# A nanobody against a YdhG-like domain, side chain by side chain

The surface this nanobody covers is mostly loops, with a few strand residues and a helical tyrosine among them. It belongs to a YdhG-like domain-containing protein from Occultella, and it mixes hydrophobic side chains with polar groups and exposed backbone.

Target sequence: MGGRVEDVTGGLDAPVREIVQRLRDLVAGTIPQVLEEPDPASGLIGYSFKPGTYTFLVAGIAPHTAHVNLMFARGAELADHDPGELLEGTGKRARHIRFVTATDVDRPGIQELLAEAARRTPRP

Starting nanobody (VHH): QLQLVESGGGLVQAGGSLRLSCTASGSAFSMGWFRQGPGKEREFVAVIFIDIDFTYYVDSVKGRFTISRDNAKNTLYLQMNSLKSEDTAVYYCAAREADSVNYLYWGKGTRVTVSS

Folding the sequences together gives this model.
Amino acid sequence: MGGRVEDVTGGLDAPVREIVQRLRDLVAGTIPQVLEEPDPASGLIGYSFKPGTYTFLVAGIAPHTAHVNLMFARGAELADHDPGELLEGTGKRARHIRFVTATDVDRPGIQELLAEAARRTPRP
Amino acid sequence: QLQLVESGGGLVQAGGSLRLSCTASGSAFSMGWFRQGPGKEREFVAVIFIDIDFTYYVDSVKGRFTISRDNAKNTLYLQMNSLKSEDTAVYYCAAREADSVNYLYWGKGTRVTVSS
């Protein structure tokens, strides 16, 4: 049992908190059986099929002062599923999508990326 | 368990740089830096999730601080550039194992003082 979502989101300005809530709803709606794992110590929310390893990690929500990033643990593998070029970042594996307003969550392609990320992630 | 030893703190003028180190006695799921300024609660600074090279920073240090690690030496670093007086704090290295949301292992801290 990890922390609570409110312990991550309670200090956020209202527009950022709304983006977080919209992304939580999108992830839960797109990926059946995903576990939501609040991480208040680091200010993050993780999504995995089993806590505690990168093997089962699908995605994460990383809030900032004026925007939110949706991180994809296997984002580098998703380029061929990203015709809208939503993914940013240059790391070895992780990529993210940047959200500045709540309506950015409505952009086409995000749900398809989440679904593909889930398909590529092992189940325990 | 896991033991963490920080070094690299000191007195530096505003605009200057310091590099903090933290040597760990073993592996961790993630490692991070926290700080506690005078009269303030301890706050998150930066974290690295080791297997995917994902890093995340509190916005007040983003662009100025870089977290990194040397896996062969089990050593975590915090490169701190463009230091400001508000960065004055005791800096703590922290680590957690898989299956833990909480950071259970902490160093004793290293003091950073930024003079204006």
């Amino acid at each position: 049992m990890g922390g609570r979502v409110e312990d991550v989101t309670g200090g956020l300005d209202a527009p950022v908190r709304e983006i977080v809530q919209r992304l939580r709803d999108l992830v839960a709606g797109t990926i059946p059986q995903v576990l939501e794992e609040p991480d208040p110590a680091s200010g993050l929310i993780g999504y995995s099929f089993k806590p505690g390893t990168y093997t089962f990690l699908v995605a994460g929500i990383a809030p900032h002062t004026a925007h939110v990033n949706l991180m994809f643990a296997r984002g580098a593998e998703l380029a061929d599923h990203d015709p809208g070029e939503l993914l940013e970042g240059t790391g070895k594996r992780a990529r993210h999508i940047r959200f500045v307003t709540a309506t950015d969550v409505d952009r086409p392609g995000i749900q398809e990326l989440l679904a593909e990320a889930a398909r590529r992630t092992p189940r325990p | 368990q896991l033991q963490l030893v920080e070094s690299g703190g000191g007195l530096v003028q505003a605009g200057g740089s310091l590099r903090l180190s933290c040597t760990a006695s073993g592996s961790a799921f993630s490692m991070g830096w926290f700080r506690q300024g005078p009269g303030k609660e301890r706050e998150f600074v930066a974290v690295i999730f080791i297997d995917i090279d994902f890093t995340y920073y509190v916005d007040s240090v983003k662009g100025r601080f870089t977290i990194s690690r040397d896996n062969a030496k089990n050593t975590l670093y915090l490169q701190m550039n463009s230091l400001k007086s508000e960065d004055t704090a005791v800096y703590y290295c922290a680590a957690r194992e898989a299956d833990s949301v909480n950071y259970l292992y902490w160093g004793k801290g290293t003091r950073v003082t930024v003079s204006s």

Residues are numbered sequentially along each chain, not by an antibody scheme. All structures and changes in binding described here come from computation, and none is measured. Each candidate is made from, and compared with, the best design so far, called the template.

## CDR2 and the CDR3 salt bridge

Assuming the binder acquires F49R, F54L and R96S, the complex is predicted to be about as stable as before. In CDR2, the second binding loop, position 49 trades packing against target L44 and Y54 for a hydrogen bond to the P63 backbone, while position 54 moves from target M71 to V8. In CDR3, serine loses the salt bridge to target D39. The nanobody sits differently, which may offset these losses. The starting design remains the template.

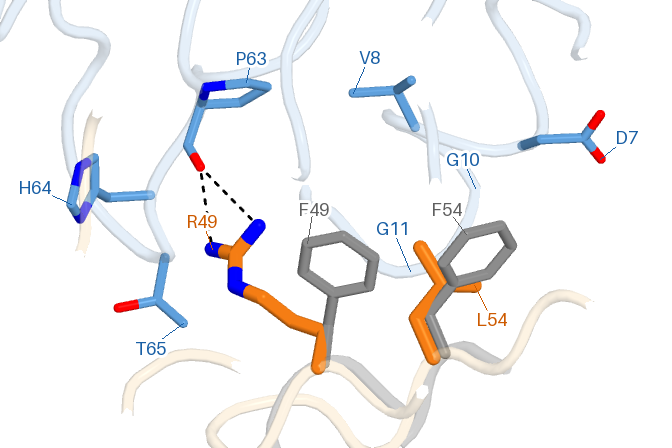
F49R and F54L near target V8, P63 and H64, with the old binder laid onto the new pose; old side chains are gray, new ones orange and target residues blue. The close-ups each come from a single predicted structure, whose polar contacts are dashed; the text goes by what most predictions agree on, which may be fewer bonds.

Next come D51E, I52L and R96K, which together enhance predicted binding. Binder E51 still rests against target Y54 and adds a backbone hydrogen bond with R93. Binder L52 keeps target Y54 but exchanges M71 for L57 and A73. Lysine preserves the salt bridge to target D39, although binder positions 96 and 56 both lose touch with target S42. The new hydrogen bond may help, but no mutation is isolated. All three enter the template.

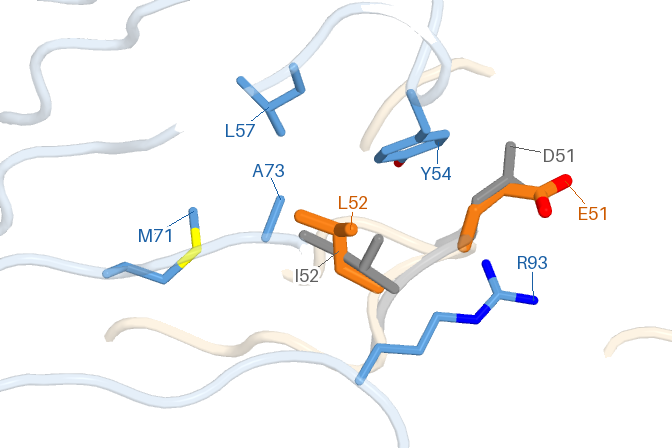
I52L and D51E beside target Y54, L57, M71, A73 and R93.

The short version for V47I, L52N and Y56W: likely far worse binding in the model. No reliable bound arrangement emerges, so only the old contacts offer clues. Binder V47 grazes the target, L52 occupies a hydrophobic patch, and Y56 lies against target L44, A62, P63 and H64, hydrogen bonding to the P63 backbone. A polar asparagine may suit the patch poorly, and tryptophan is bulkier than tyrosine and lacks its hydroxyl.

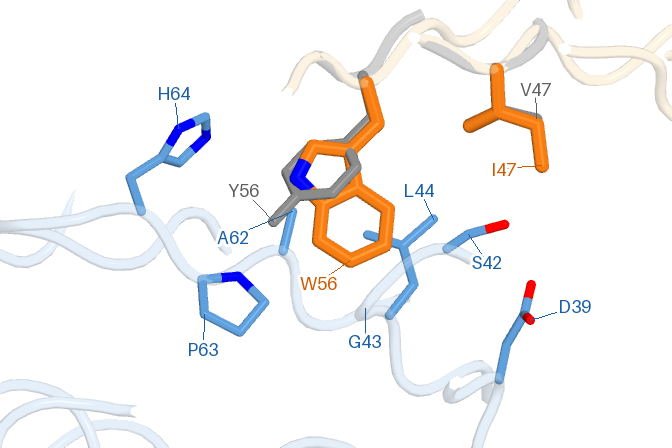
Y56W and V47I laid onto the earlier design's pose, near target S42, L44, A62, P63 and H64.

## The patch around target Y54 and M71

With L52I and Y103K, the complex is expected to be more stable. Isoleucine, which branches closer to the backbone than leucine, keeps target Y54 and A73 and trades L57 for M71, R93 and A94. In CDR3, K103 gives up the tyrosine's contacts with target A41 and S42 and finds no lasting partner. A better fit at position 52 plausibly outweighs that loss, and both mutations are carried forward.

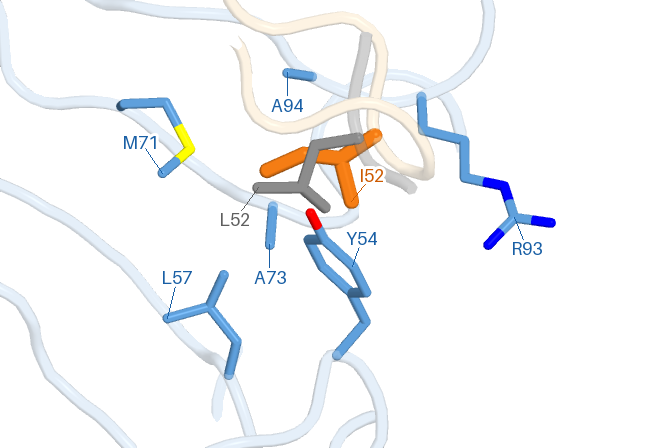
L52I among target Y54, L57, M71, A73, R93 and A94.

Here I52L and N102T are examined, and they diminish predicted binding. Leucine retains most of the isoleucine's neighbors but no longer reaches target A94. Binder N102 only brushes target G2, and threonine makes no persistent contact. The result fits a preference for isoleucine, though the CDR3 mutation may contribute.

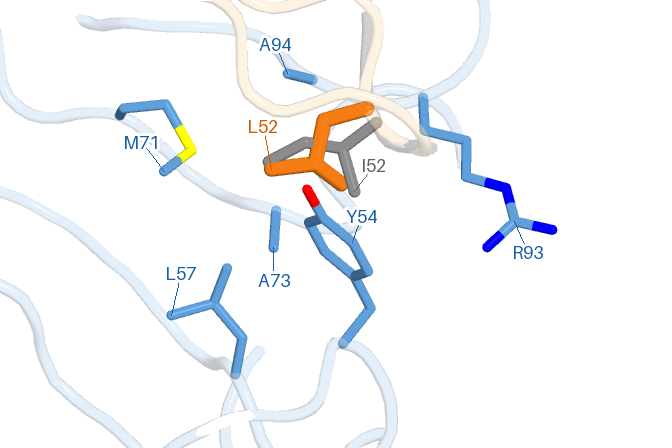
I52L beside target Y54, M71, A73, R93 and A94.

For E51D, I52L and K96R, the prediction in brief is worse binding. Binder L52 loses target R93 and A94. The shorter D51 stays against target Y54 and even gains a backbone hydrogen bond to it, while arginine maintains the salt bridge to target D39. Reduced packing at position 52 is the most visible possible cause.

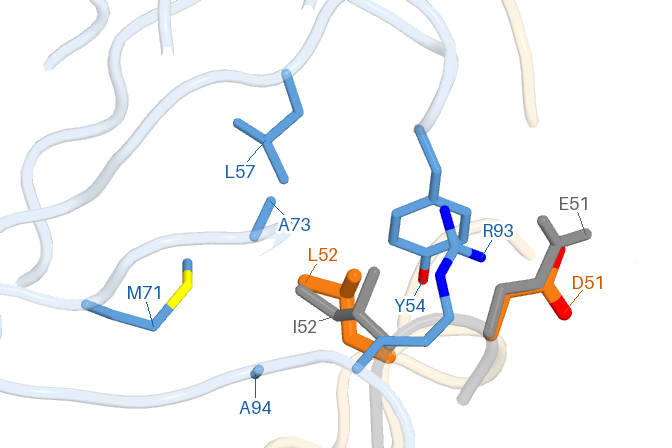
I52L and E51D near target Y54, M71, R93 and A94.

If the binder takes only E51D and I52L, the modelled complex is far less stable than the template's. The contacts shift as in the previous candidate, with a backbone hydrogen bond gained at target Y54 and packing lost at R93 and A94. Since the two candidates differ only at binder position 96, arginine appears to cushion the loss better than lysine. Its broader charged group may pair more readily with target D39.

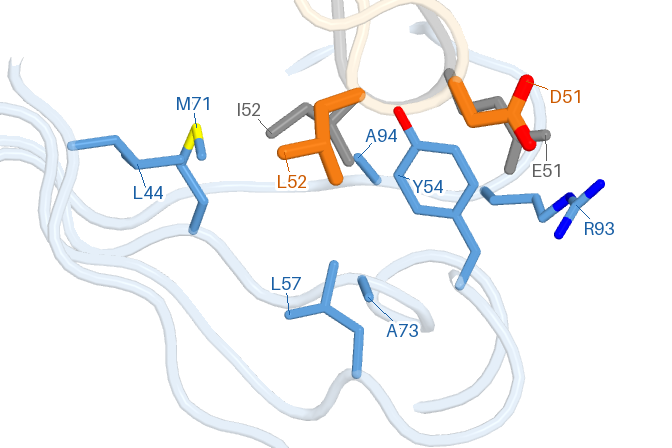
I52L and E51D with the old binder laid onto the new pose, near target L44, Y54, M71 and A73.

The next candidate carries E51Y, F54R and V101W, and predicted binding drops sharply. In the template, these positions touch target Y54, M71 and P51, respectively, but the variant cannot be placed with confidence. Arginine would bring a charge to a hydrophobic contact, and the new rings might crowd their neighbors. Any of these could be responsible, and the template stays as it is.

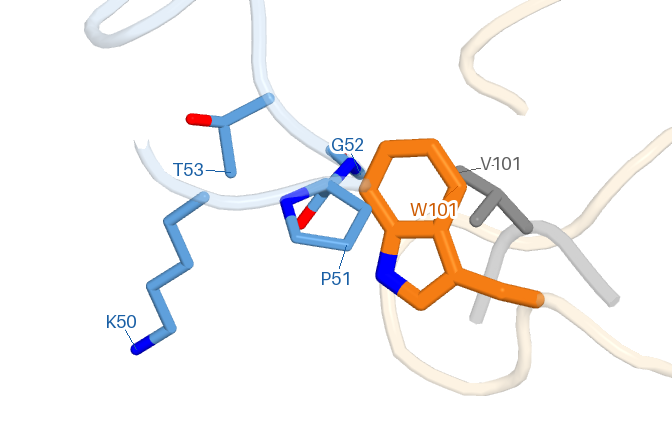
V101W laid onto the earlier design's pose, beside target K50, P51, G52 and T53.

## The surface around target L44 and A62

In short, F54W, K96R and A98V likely give better binding, as computed. Where binder F54 touches just target M71, the larger tryptophan spans L44, A62, M71 and A94, suggesting that it covers hydrophobic surface the smaller ring leaves open. Binder R96 keeps the bridge to target D39, V98 skims target G52 and T53, and the unchanged V101 gains contact with target M1. The credit cannot be divided, and all three mutations join the template.

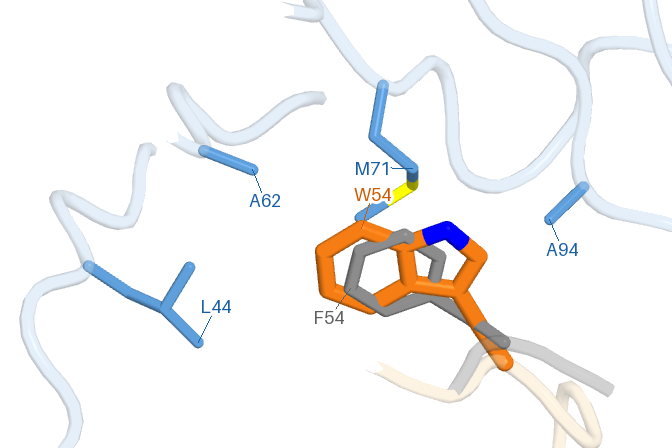
F54W against target L44, A62, M71 and A94.

Assuming the binder picks up F29Q and F49I, the complex is predicted to be much less stable. In CDR1, F29 lies across target G52 and T53, whereas glutamine keeps only G52. Binder I49 loses the phenylalanine's packing against target L44 and merely grazes L57 and M71. Both mutations remove a flat aromatic face, probably leaving the interface more loosely packed.

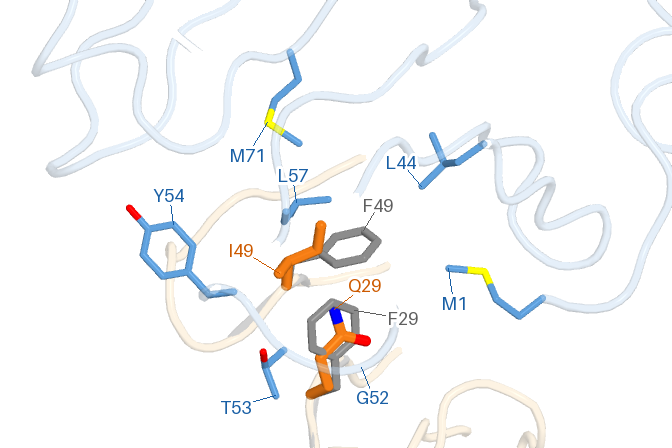
F29Q and F49I near target L44, G52, T53, L57 and M71.

Now consider V47L and F49Y, which leave predicted binding essentially unaffected. Binder L47 settles against target L44, which valine hardly reaches, while the ring at position 49 shifts from L44 to target L57 and M71. Hydrophobic contact seems to be redistributed with little net gain, and neither mutation is kept.

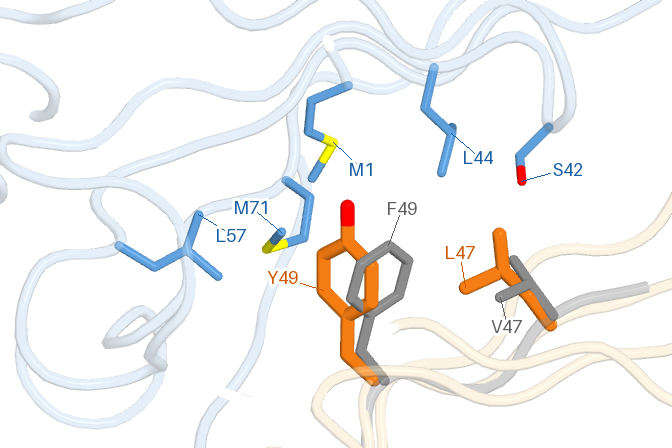
F49Y and V47L near target S42, L44, L57 and M71.

The short version for W54Q, Y56Q and V101N: far worse binding is expected. No trustworthy pose is found. In the template, the two rings cover the target surface around L44, A62 and P63, and binder V101 nestles against target M1, P51 and G52, with a backbone hydrogen bond to M1. Polar amides are costly to bury without partners and presumably cannot replace that packing.

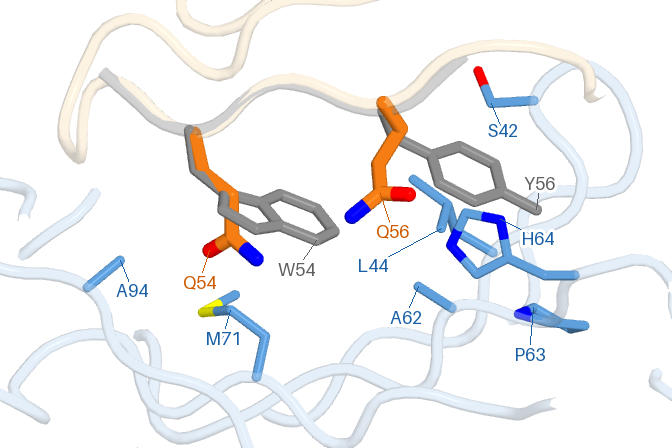
W54Q and Y56Q laid onto the earlier design's pose, near target L44, A62, P63, H64 and M71.

## The target's G52 loop and neighboring sites

Given F29Y, I52Y and D99T, the modelled complex becomes far less stable. Binder Y29 preserves the contacts with target G52 and T53, and Y52 swaps target A73 for L57. Binder T99 loses the backbone-to-backbone hydrogen bond that D99 makes with target G52. A side chain can influence such a bond by shaping its loop, so a shifted CDR3 is one possible cause, and the extra bulk at position 52 is another.

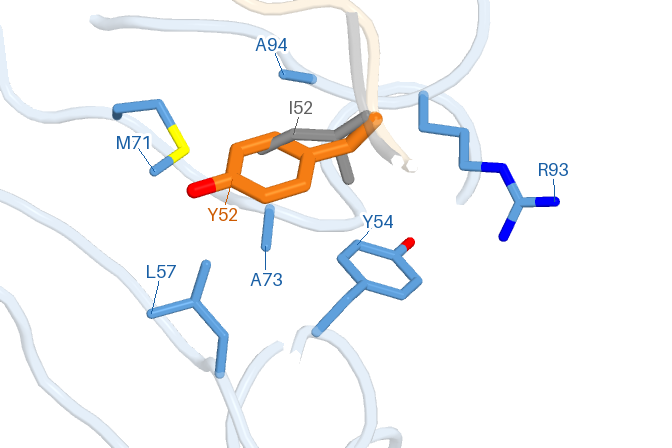
I52Y among target Y54, L57, M71, A73 and R93.

Here the mutations are F29L, I52V and V98L, and computed binding is diminished. Binder L29 still meets target G52 and T53, and L98 remains at the margin. The smaller V52 gains target A94 but loses M71 and R93, while binder V101 stops packing against target M1 and G52. The cost may be spread over CDR2 and CDR3.

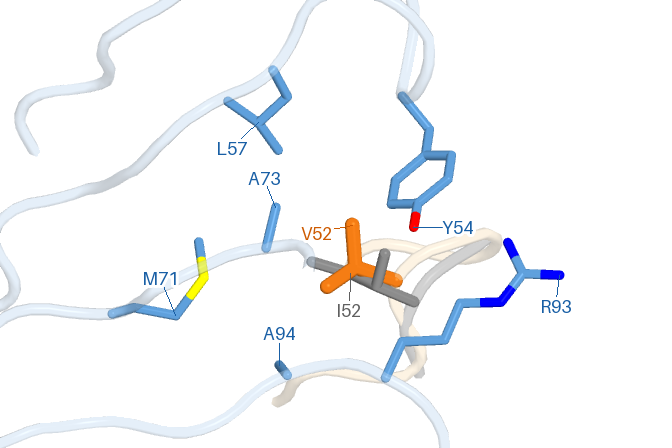
I52V beside target Y54, M71, A73, R93 and A94.

For I52L and W54F, the forecast is worse binding. Leucine touches the same target residues as isoleucine here, but phenylalanine retreats to target M71, giving up L44, A62 and A94. This supports the value of the larger ring, although a subtler cost from leucine cannot be excluded.

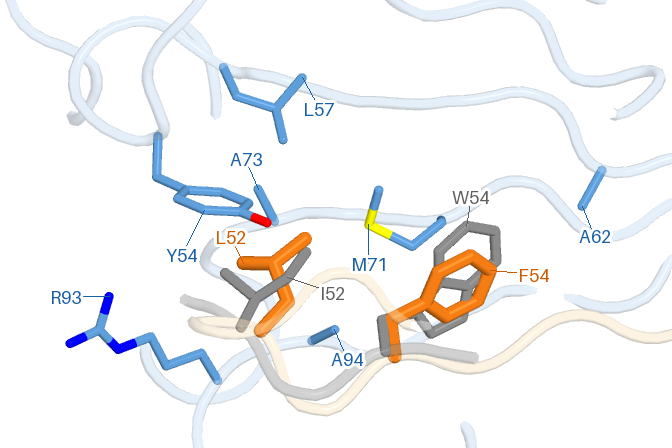
I52L and W54F near target Y54, A62, M71, A73 and A94.

Should the binder acquire R96N and N102F, the complex is expected to be far less stable. Its bound position is uncertain. Neutral asparagine cannot reproduce the salt bridge from binder R96 to target D39, and phenylalanine adds bulk where N102 only brushes target M1 and G2. The bridge is a reasonable suspect, yet the first candidate loses it and ranks about level with its template in a different pose, so its importance may depend on the arrangement.

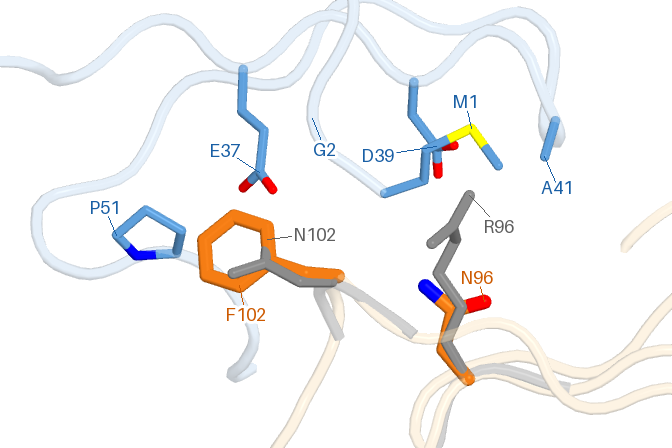
N102F and R96N near target M1, G2, E37 and D39.

## The whole interface

The best design overall is the template formed by F54W, K96R and A98V. It differs from the start by D51E, F54W, A98V and Y103K, since positions 52 and 96 return to their starting residues. Its predicted binding is far better than the start's, and its interface is modelled with confidence.

Final sequence: QLQLVESGGGLVQAGGSLRLSCTASGSAFSMGWFRQGPGKEREFVAVIFIEIDWTYYVDSVKGRFTISRDNAKNTLYLQMNSLKSEDTAVYYCAAREVDSVNKLYWGKGTRVTVSS

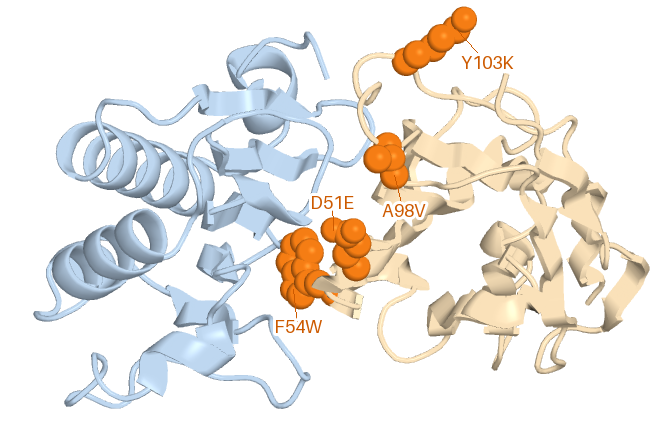
The whole final complex, with the target pale blue, the binder pale orange and the side chains that differ from the start as orange spheres.

The predictions favor a hydrophobic center in and around the binder's CDR2: isoleucine at 52 against target Y54, M71 and A73, tryptophan at 54 reaching from target L44 to A94, and tyrosine at 56 hydrogen bonded to the target's P63 backbone. Around it, they favor phenylalanine at binder position 29, an aromatic ring at 49, glutamate at 51, and a positive charge at 96, preferably arginine, facing target D39. Binder D99 and V101 hold CDR3 to the target backbone at G52 and M1. Binder F34, F44 and D59 also make contacts, but are never varied.

Because the mutations always come in groups, these preferences are inferences. The changes to avoid are those found in candidates predicted to bind much worse: polar or charged replacements across binder positions 52, 54 and 56, removal of the rings at 29 and 49 together, and CDR3 mutations that give up the salt bridge or backbone hydrogen bonds with nothing in their place.